Antibody substitutions against a Lachnospiraceae IrrE N-terminal-like domain

An arginine projects from a strand of this target, an IrrE N-terminal-like domain-containing protein from Lachnospiraceae, with a nonpolar patch on one side and more basic residues on the other. The binder was an antibody Fv, with its heavy chain (HC) and light chain (LC) each numbered sequentially. All structures and changes in binding described here came from computation, and none was measured.

Target sequence, possibly a single domain of the protein: MADSGKVFERLVHLATSKGIIVRFAPLQAYDARLKGNRIAIRQGLPTIEDINYNLAHELAHLYLHYDKGDTVNSKFNEQYEEQADRAAKMLLEVIA

Starting Fv: VH: EVQLQQSGAELVRPGALVKLSCKASGFTFTDYDIHWVKQRPEQGLELIGWIDPYDGDTIYDPKFQDKASITADTSSNTAYLQLSSLTSEDTAVYYCARSDVTGLGYWGQGTTLTVSS VL: DIKMTQSPSSMSASLGESVTITCKASRDIGVFLSWYQQKPWKSPKTLIYYADKLADGVPSRFSGSGSGQDYSLTISSLESDDTATYYCLQTLGKTWTFGSGTKLELK

Predicted structure:
């Protein structure tokens, strides 16, 4: 199993392959957000594993929900988040 | 080509206010963060703070919370560092740098600020 | 708040030698460490990112290593052009912090 630093590198590589720029940001309400071609991760998350989970979660949204419009304000938001959570967990197991 | 072109040297009096600029080209300005870095003569590098030009959100190092104000103008692709209540401690070279998760990959040429005491 | 302890503060070495500069973080920072070179009167330049990845255009005689809290920059086969100050930077914390710098002079 690769260490968390190697996992982070691989997740960023996946994002980059999709034309997505990964950056840290001073997010207040969320630990990560997908905005346009950017994934912002809250700077100062407690662990590298938290960073990896949040990055994987946003990548999951790219694959599952890119054609769903505003998923944050959708009445299906809870479903979309659960789907992204499950896909993120699978992605982390495969990429490790 | 990624470039960060900084404004020219400044000579100011104590107590004054100064606004330094950092004009970006060669990349989409709102896609990356801009950091400001201070280097006093013969001293090390200190991060002042940074801005996400997409939202205008900022983070400041606590040492600079009451000294510095960072802004961005997306119509001109320019980031600004405003320094207030200047003292001789503010005499330094100030850099802007573009950042992402790998660190500070591209740097401006620096602006020398001299505060006469 | 993550503190970076960089050593040594200065050093001298001969052409062709290898030198090692170290940074110690106050806690585990994983891959979130980068190394910069600053020549006199110039802006800093990235050497290493993700602790051990060589930046584009940087000679392979520069190498980074380390994990957890302990990191090293090694410069092998020193050239006169390597006279500079070297800095580490941690990028995990809420605020990023540089090491204090290592001034390298060639004899």
């Amino acid at each position: 199993m690769a260490d968390s630093g190697k996992v982070f590198e691989r997740l960023v590589h996946l994002a980059t392959s999709k034309g997505i720029i990964v950056r840290f940001a001073p997010l207040q309400a969320y630990d990560a957000r997908l905005k346009g071609n950017r994934i912002a991760i809250r700077q100062g998350l407690p662990t590298i594993e938290d960073i990896n989970y949040n990055l994987a979660h946003e990548l999951a949204h790219l694959y599952l929900h890119y054609d769903k419009g505003d998923t944050v304000n959708s009445k299906f938001n809870e479903q979309y988040e659960e789907q992204a959570d499950r896909a993120a967990k699978m992605l982390l197991e495969v990429i490790a | 080509e990624v470039q960060l072109q900084q404004s020219g040297a400044e000579l100011v009096r104590p107590g004054a206010l100064v606004k330094l600029s950092c004009k970006a080209s060669g990349f989409t300005f709102t896609d990356y963060d801009i950091h400001w870095v201070k280097q006093r003569p013969e001293q090390g590098l200190e991060l002042i703070g940074w801005i996400d030009p997409y939202d205008g959100d900022t983070i400041y190092d606590p040492k600079f919370q009451d000294k510095a104000s960072i802004t961005a103008d997306t119509s001109s692709n320019t980031a600004y560092l405003q320094l207030s209540s200047l003292t001789s401690e503010d005499t330094a070279v100030y850099y802007c740098a573009r950042s992402d998760v790998t660190g500070l990959g591209y740097w401006g040429q620096g602006t020398t600020l001299t505060v006469s005491s | 708040d993550i503190k970076m302890t960089q050593s040594p503060s200065s050093m001298s070495a001969s052409l062709g030698e290898s030198v090692t500069i170290t940074c110690k973080a106050s806690r585990d920072i994983g891959v979130f460490l980068s190394w910069y070179q600053q020549k006199p009167w110039k802006s800093p330049k990235t050497l290493i990112y993700y602790a051990d990845k060589l930046a584009d255009g940087v000679p392979s005689r520069f190498s980074g290593s380390g994990s957890g809290q302990d990191y090293s920059l090694t410069i092998s086969s020193l050239e006169s052009d390597d006279t500079a100050t070297y800095y580490c930077l941690q990028t995990l914390g809420k605020t990023w912090t540089f090491g204090s710098g290592t001034k390298l002079e060639l004899k």

That arginine, target R23, formed salt bridges with HC D33 and HC D52. Beside it, HC V101 and LC F32 shared the patch around target F8 and F24, while LC CDR3 met the loop at target Q43. Each step was compared with the template, the best design up to that point. Residues without an HC or LC label belong to the target.

Step 1. LC F32G/K94R replaced a phenylalanine that packed against F8, F24, I48 and I51, and a lysine whose backbone hydrogen-bonded to Q43. Predicted binding was reduced. The variant could not be placed on the target with confidence. Removing the ring from a nonpolar patch was a plausible cause, but the substitutions were not separated here.

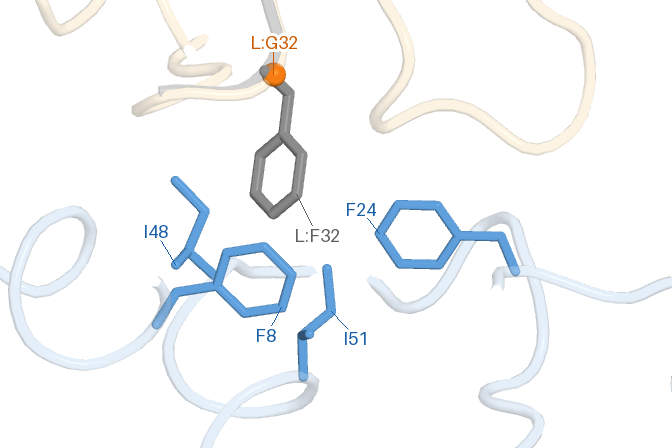
LC F32G near target F8, F24, I48 and I51, with the old side chain gray, the new residue orange and the target residues blue. Each close-up shows one of several predicted models, with close polar atoms joined by dashes; the text goes by what most predictions agree on, which may be fewer bonds.

Step 2. HC D31N/LC F32G paired the same ring deletion with an amide in place of an aspartate. HC D31 had touched I21 and hydrogen-bonded to N37 and, through a backbone bond, to R23. Predicted affinity decreased, and again no reliable binding pose emerged. Suspicion fell on the shared LC F32G, leaving the effect of the asparagine unknown.

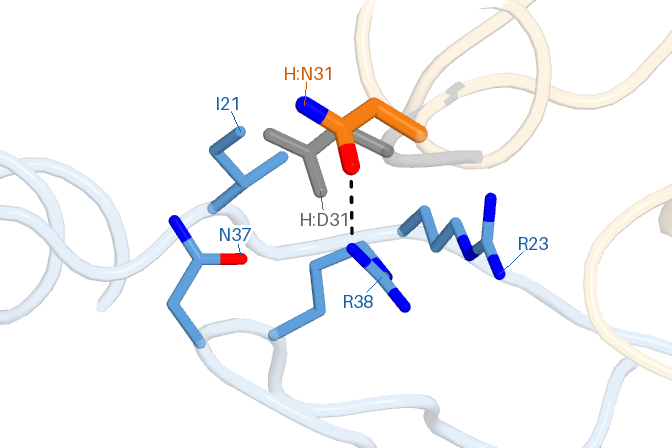
HC D31N with target I21, R23, N37 and R38.

Step 3. HC D31E lengthened the acid that met I21, R23 and N37 by a methylene. Predicted binding was unchanged. Glutamate reproduced the packing and the hydrogen bonds, so this template apparently had room for the longer side chain but gained nothing from it.

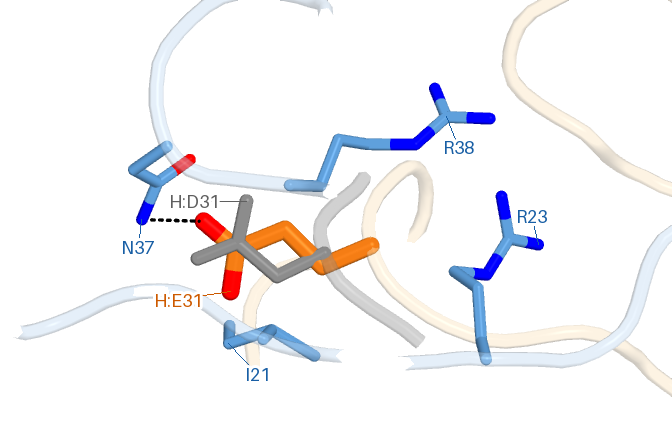
HC D31E beside target I21, R23, N37 and R38.

Step 4. HC D31S/P53A shortened the same aspartate and replaced a CDR2 proline that only grazed R23. Predicted affinity stayed about level. The serine gave up the aspartate's contacts and rested against R38, while the alanine made no lasting contact. In this combination, at least, an acid at HC 31 was dispensable.

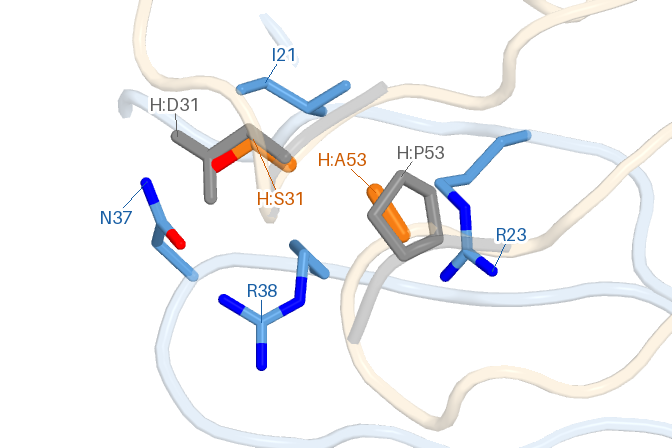
HC D31S/P53A with target I21, R23, N37 and R38.

Step 5. LC F32A cut the ring lying against F8, F24, I48 and I51 back to a methyl group. Predicted affinity decreased. Alanine kept no consistent contact with the target, probably because it was too short to cover the nonpolar surface that phenylalanine had buried.

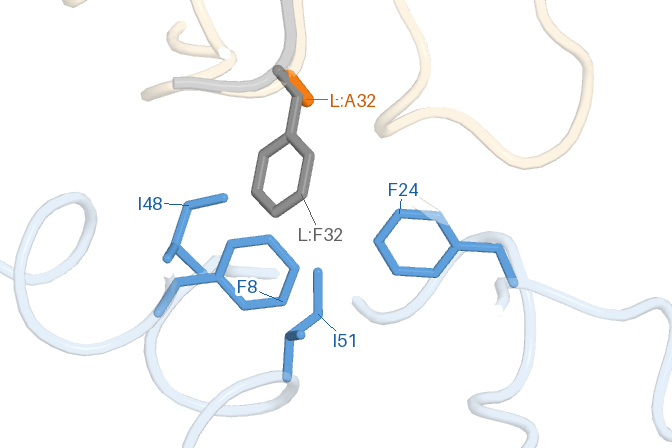
LC F32A facing target F8, F24, I48 and I51.

Step 6. HC T30V exchanged a hydroxyl for a methyl at a CDR1 position linked to R23 by a backbone hydrogen bond. The substitution left predicted binding unchanged. Valine only brushed R23 and R38, and a backbone hydrogen bond appeared between LC T91 and Q43. The threonine hydroxyl seemed to matter little.

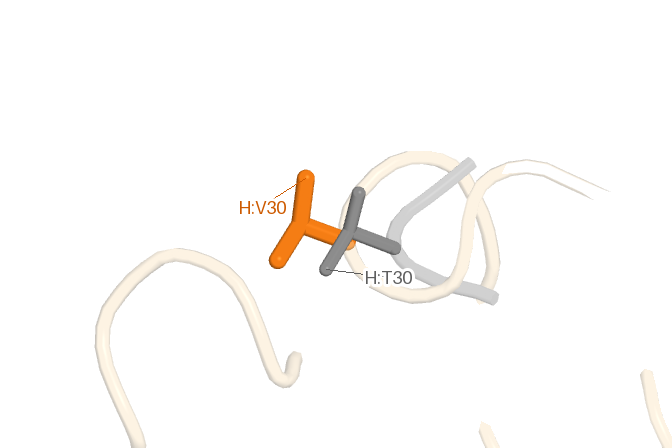
HC T30V, with no target residue close enough to be drawn.

Step 7. LC F32V put a branched aliphatic side chain where the ring had met F8, F24, I48 and I51. Predicted affinity held steady. Valine made only light contact with F24 and I48. Elsewhere, HC W50 gained a hydrogen bond to Q43 and HC D52 packed against R23, while the HC D55 salt bridge to K35 and the LC G93 bond to Q43 disappeared. Valine's extra nonpolar bulk, helped by these adjustments, may have sufficed where alanine's did not.

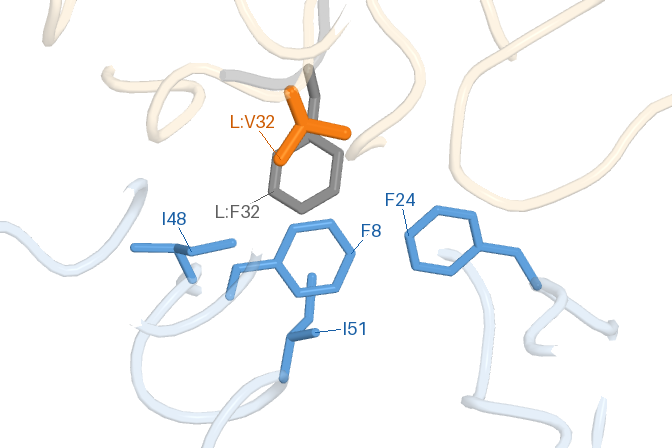
LC F32V facing target F8, F24, I48 and I51.

Step 8. HC D100E extended a CDR3 aspartate that lay just within reach of V22. There was no appreciable change in predicted binding. Glutamate found no stable partner on the target, which suggested that this position contributed little directly, although its neighbor HC V101 sat at the center of the interface.

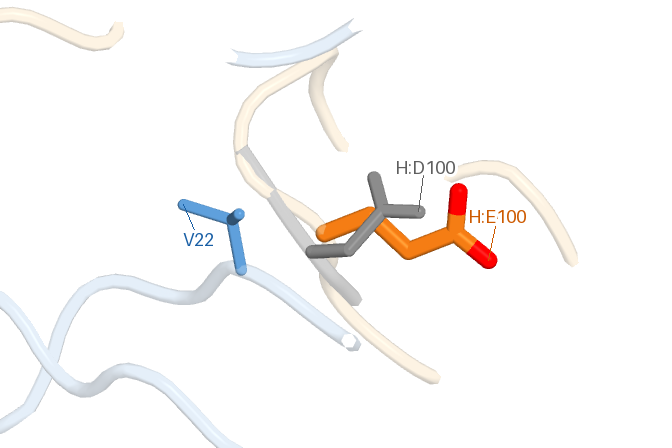
HC D100E near target V22.

Step 9. HC D57S/LC K94L removed an acid that skimmed P26 and the lysine with the backbone bond to Q43. Predicted affinity was essentially the same. Serine still skimmed P26, leucine lay loosely by Q43 and G44 without the bond, and LC R27 gained a hydrogen bond to the P46 backbone. Neither charge appeared essential, though opposing effects could have canceled.

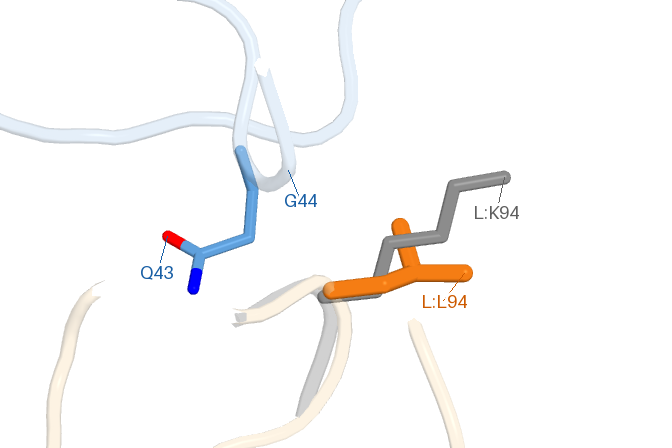
LC K94L beside target Q43 and G44.

Step 10. HC Y54R replaced a CDR2 tyrosine that packed against K35 and R38. Predicted affinity increased, and the variant became the template. Arginine hydrogen-bonded to N37 and packed against R38 despite their like charges. HC D52 added packing on R23 and LC R27 bonded to the P46 backbone, while the HC D55 bridge to K35 and the LC G93 bond to Q43 were lost. Those peripheral shifts had also occurred in neutral steps, so the reach to N37 was the likelier benefit. Guanidinium groups can stack, and HC D52, salt-bridged to R38, may have softened the repulsion.

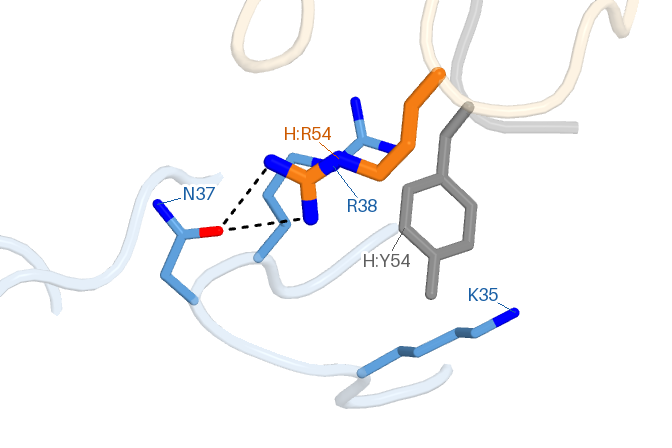
HC Y54R among target K35, N37 and R38.

Step 11. HC D31Y/LC G93S enlarged the aspartate, which now touched I21 and hydrogen-bonded to N37, and a glycine at the fringe of Q43 and G44. Predicted binding was greatly reduced. No dependable pose was obtained. Tyrosine might have crowded its surroundings, or serine might have restricted the LC CDR3 backbone, but the blame could not be divided.

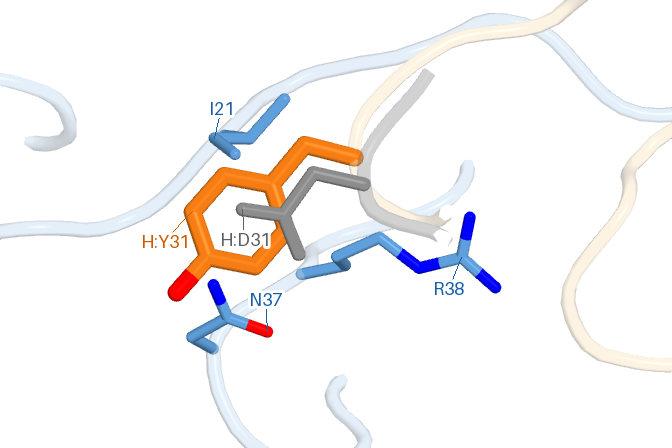
HC D31Y with target I21, N37 and R38, the variant overlaid on the earlier design's pose.

Step 12. LC K53W replaced a CDR2 lysine that formed a salt bridge with E9 while lying near the like charge of K6. The result was a decrease in predicted affinity. Tryptophan packed against E9 and H13, and HC I59 and LC G93 picked up contacts with Q43. The salt bridge was apparently worth more than this packing and the relief from K6 combined.

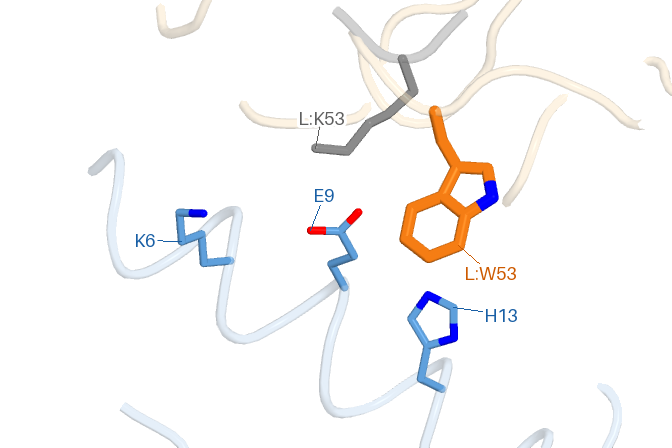
LC K53W with target K6, E9 and H13.

Step 13. HC D31A removed the carboxylate from the residue contacting I21 and N37. Predicted affinity decreased sharply. Alanine made only a backbone hydrogen bond to R23. HC D52 lost its salt bridge to R38 and its packing on R23, and joined HC D57 against P26, while the backbone bond to Q43 passed from LC K94 to LC T91. Since serine had been tolerated in step 4, the aspartate may have become more important once HC R54 brought another positive charge near R38.

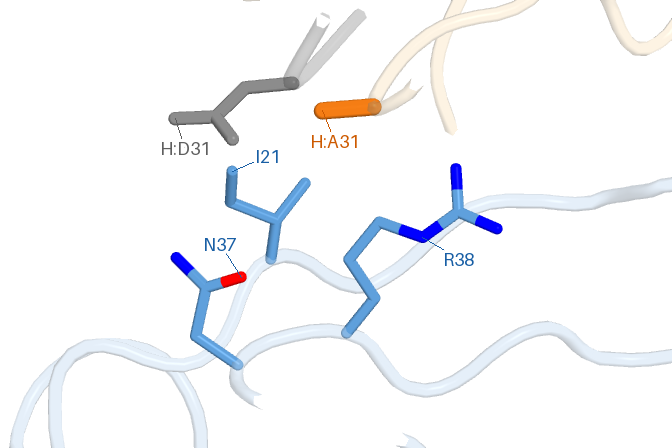
HC D31A with target I21, N37 and R38.

Step 14. LC F32G, this time alone, deleted the side chain covering F8, F24, I48 and I51. Predicted binding was strongly reduced. Glycine made no sustained contact, and although LC L92 reached I51, HC D31 lost its bond to N37 and HC Y32 left I21. Leaving the patch uncovered seemed to disturb even the HC side of the interface, and this substitution could account for the decreases in steps 1 and 2.

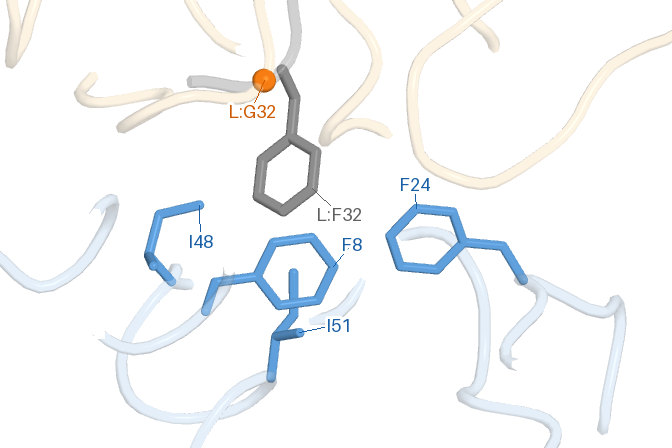
LC F32G facing target F8, F24, I48 and I51.

Step 15. HC D31E again lengthened the acid at I21 and N37, now on the template carrying HC R54. Predicted affinity decreased. Glutamate kept I21 and made a backbone bond to R23 but missed N37, and new contacts from HC D57 to P26 and LC G93 to Q43 did not compensate. The contrast with step 3 suggested that length mattered more when HC R54 also reached for N37.

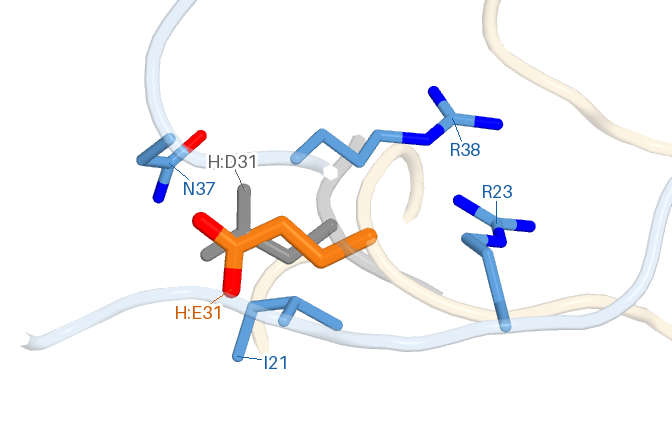
HC D31E beside target I21, R23, N37 and R38.

Step 16. LC T91Y/G93E enlarged two CDR3 residues, a threonine marginally in contact with F24 and the glycine bordering Q43 and G44. A large decrease in predicted affinity followed. Both new residues and LC L92 made backbone hydrogen bonds to Q43, whereas LC K94 lost its own and HC D31 lost N37. The added bulk may have displaced the loop, though neither substitution was isolated. Extra backbone bonds were evidently a poor guide to the outcome.

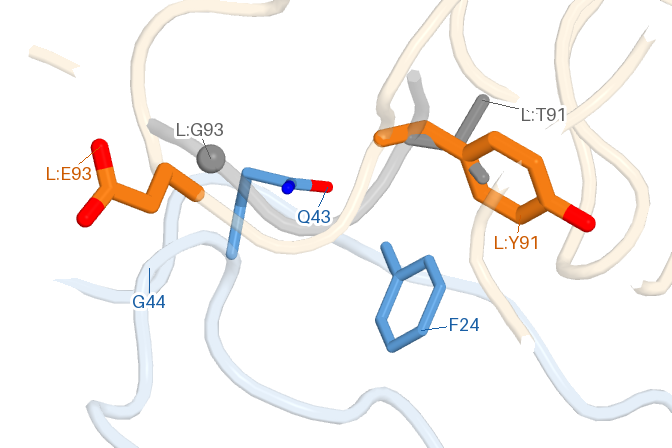
LC T91Y/G93E with target F24, Q43 and G44.

Step 17. LC V31T swapped a methyl for a hydroxyl on a CDR1 valine that rested against G5. Predicted binding was improved, and the substitution was carried into the template. Threonine, nearly the same shape as valine, preserved the G5 contact and added a hydrogen bond to E9. The gain probably came from giving that carboxylate a donor at no cost in packing.

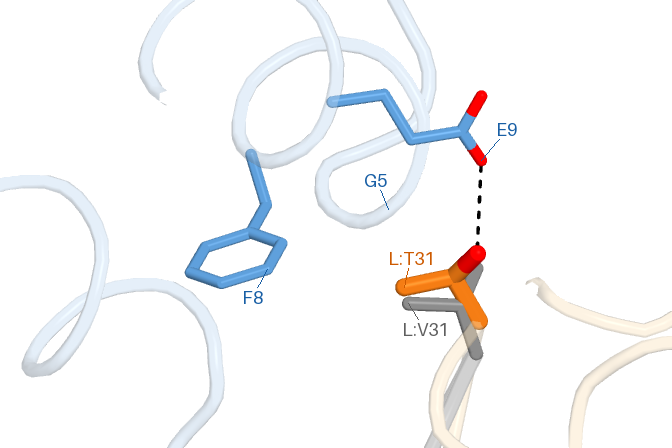
LC V31T with target G5, F8 and E9.

Step 18. LC T91N/K94R changed the threonine at the edge of F24 and the lysine that packed on G44 and made a backbone bond to Q43. Predicted affinity increased, and both substitutions were kept. Asparagine remained at the edge of F24, and arginine retained the Q43 bond without the G44 packing. HC W50 gained contact with F24, while HC V101 lost V12. These small shifts did not clearly explain the gain, and neither substitution could be credited alone.

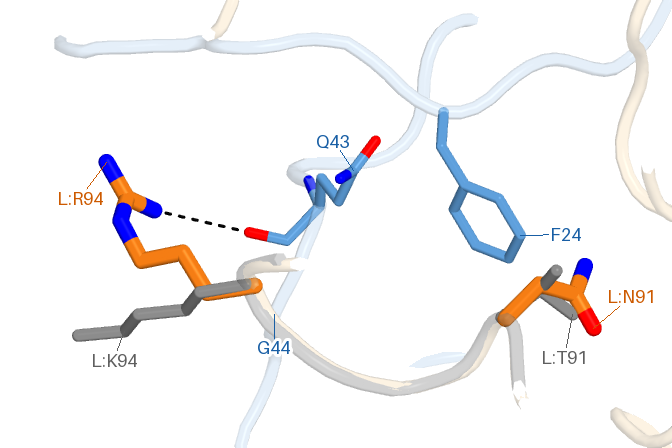
LC T91N/K94R with target F24, Q43 and G44.

The best design overall carried HC Y54R and LC V31T/T91N/K94R. Its predicted binding was greatly improved over the starting Fv, and its modeled interface was of moderate confidence.

Final Fv: VH: EVQLQQSGAELVRPGALVKLSCKASGFTFTDYDIHWVKQRPEQGLELIGWIDPRDGDTIYDPKFQDKASITADTSSNTAYLQLSSLTSEDTAVYYCARSDVTGLGYWGQGTTLTVSS VL: DIKMTQSPSSMSASLGESVTITCKASRDIGTFLSWYQQKPWKSPKTLIYYADKLADGVPSRFSGSGSGQDYSLTISSLESDDTATYYCLQNLGRTWTFGSGTKLELK

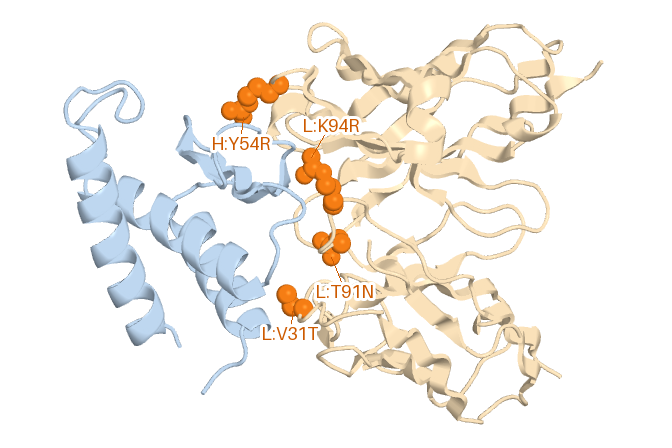
The whole final complex, with the target pale blue, the binder pale orange and the side chains that differ from the start as orange spheres.

The predictions favored a binder that covered the nonpolar patch and matched the polar groups around it. Over F8, F24, I48 and I51, LC 32 needed nonpolar bulk: phenylalanine covered the patch, valine was tolerated on the starting template, and alanine and glycine were disfavored. HC V101, HC W50 and LC Y50 supplied the surrounding packing, and HC D33 and HC D52 paired with R23, the latter also with R38, although none of these was varied.

At the N37 and R38 edge, the predictions preferred arginine to tyrosine at HC 54. Alongside it, aspartate at HC 31 did better than alanine or glutamate, even though neither HC D31 nor HC R54 retained its N37 bond in the final model. E9 was best served by a small hydrogen-bond donor at LC 31 and a lysine at LC 53, where tryptophan was a poor trade. Near Q43, the predictions favored LC N91 and LC R94 as a pair, with glycine left at LC 93. They argued against enlarging LC 91 and LC 93 together, and against assuming that a substitution tolerated on one template would remain harmless on the next.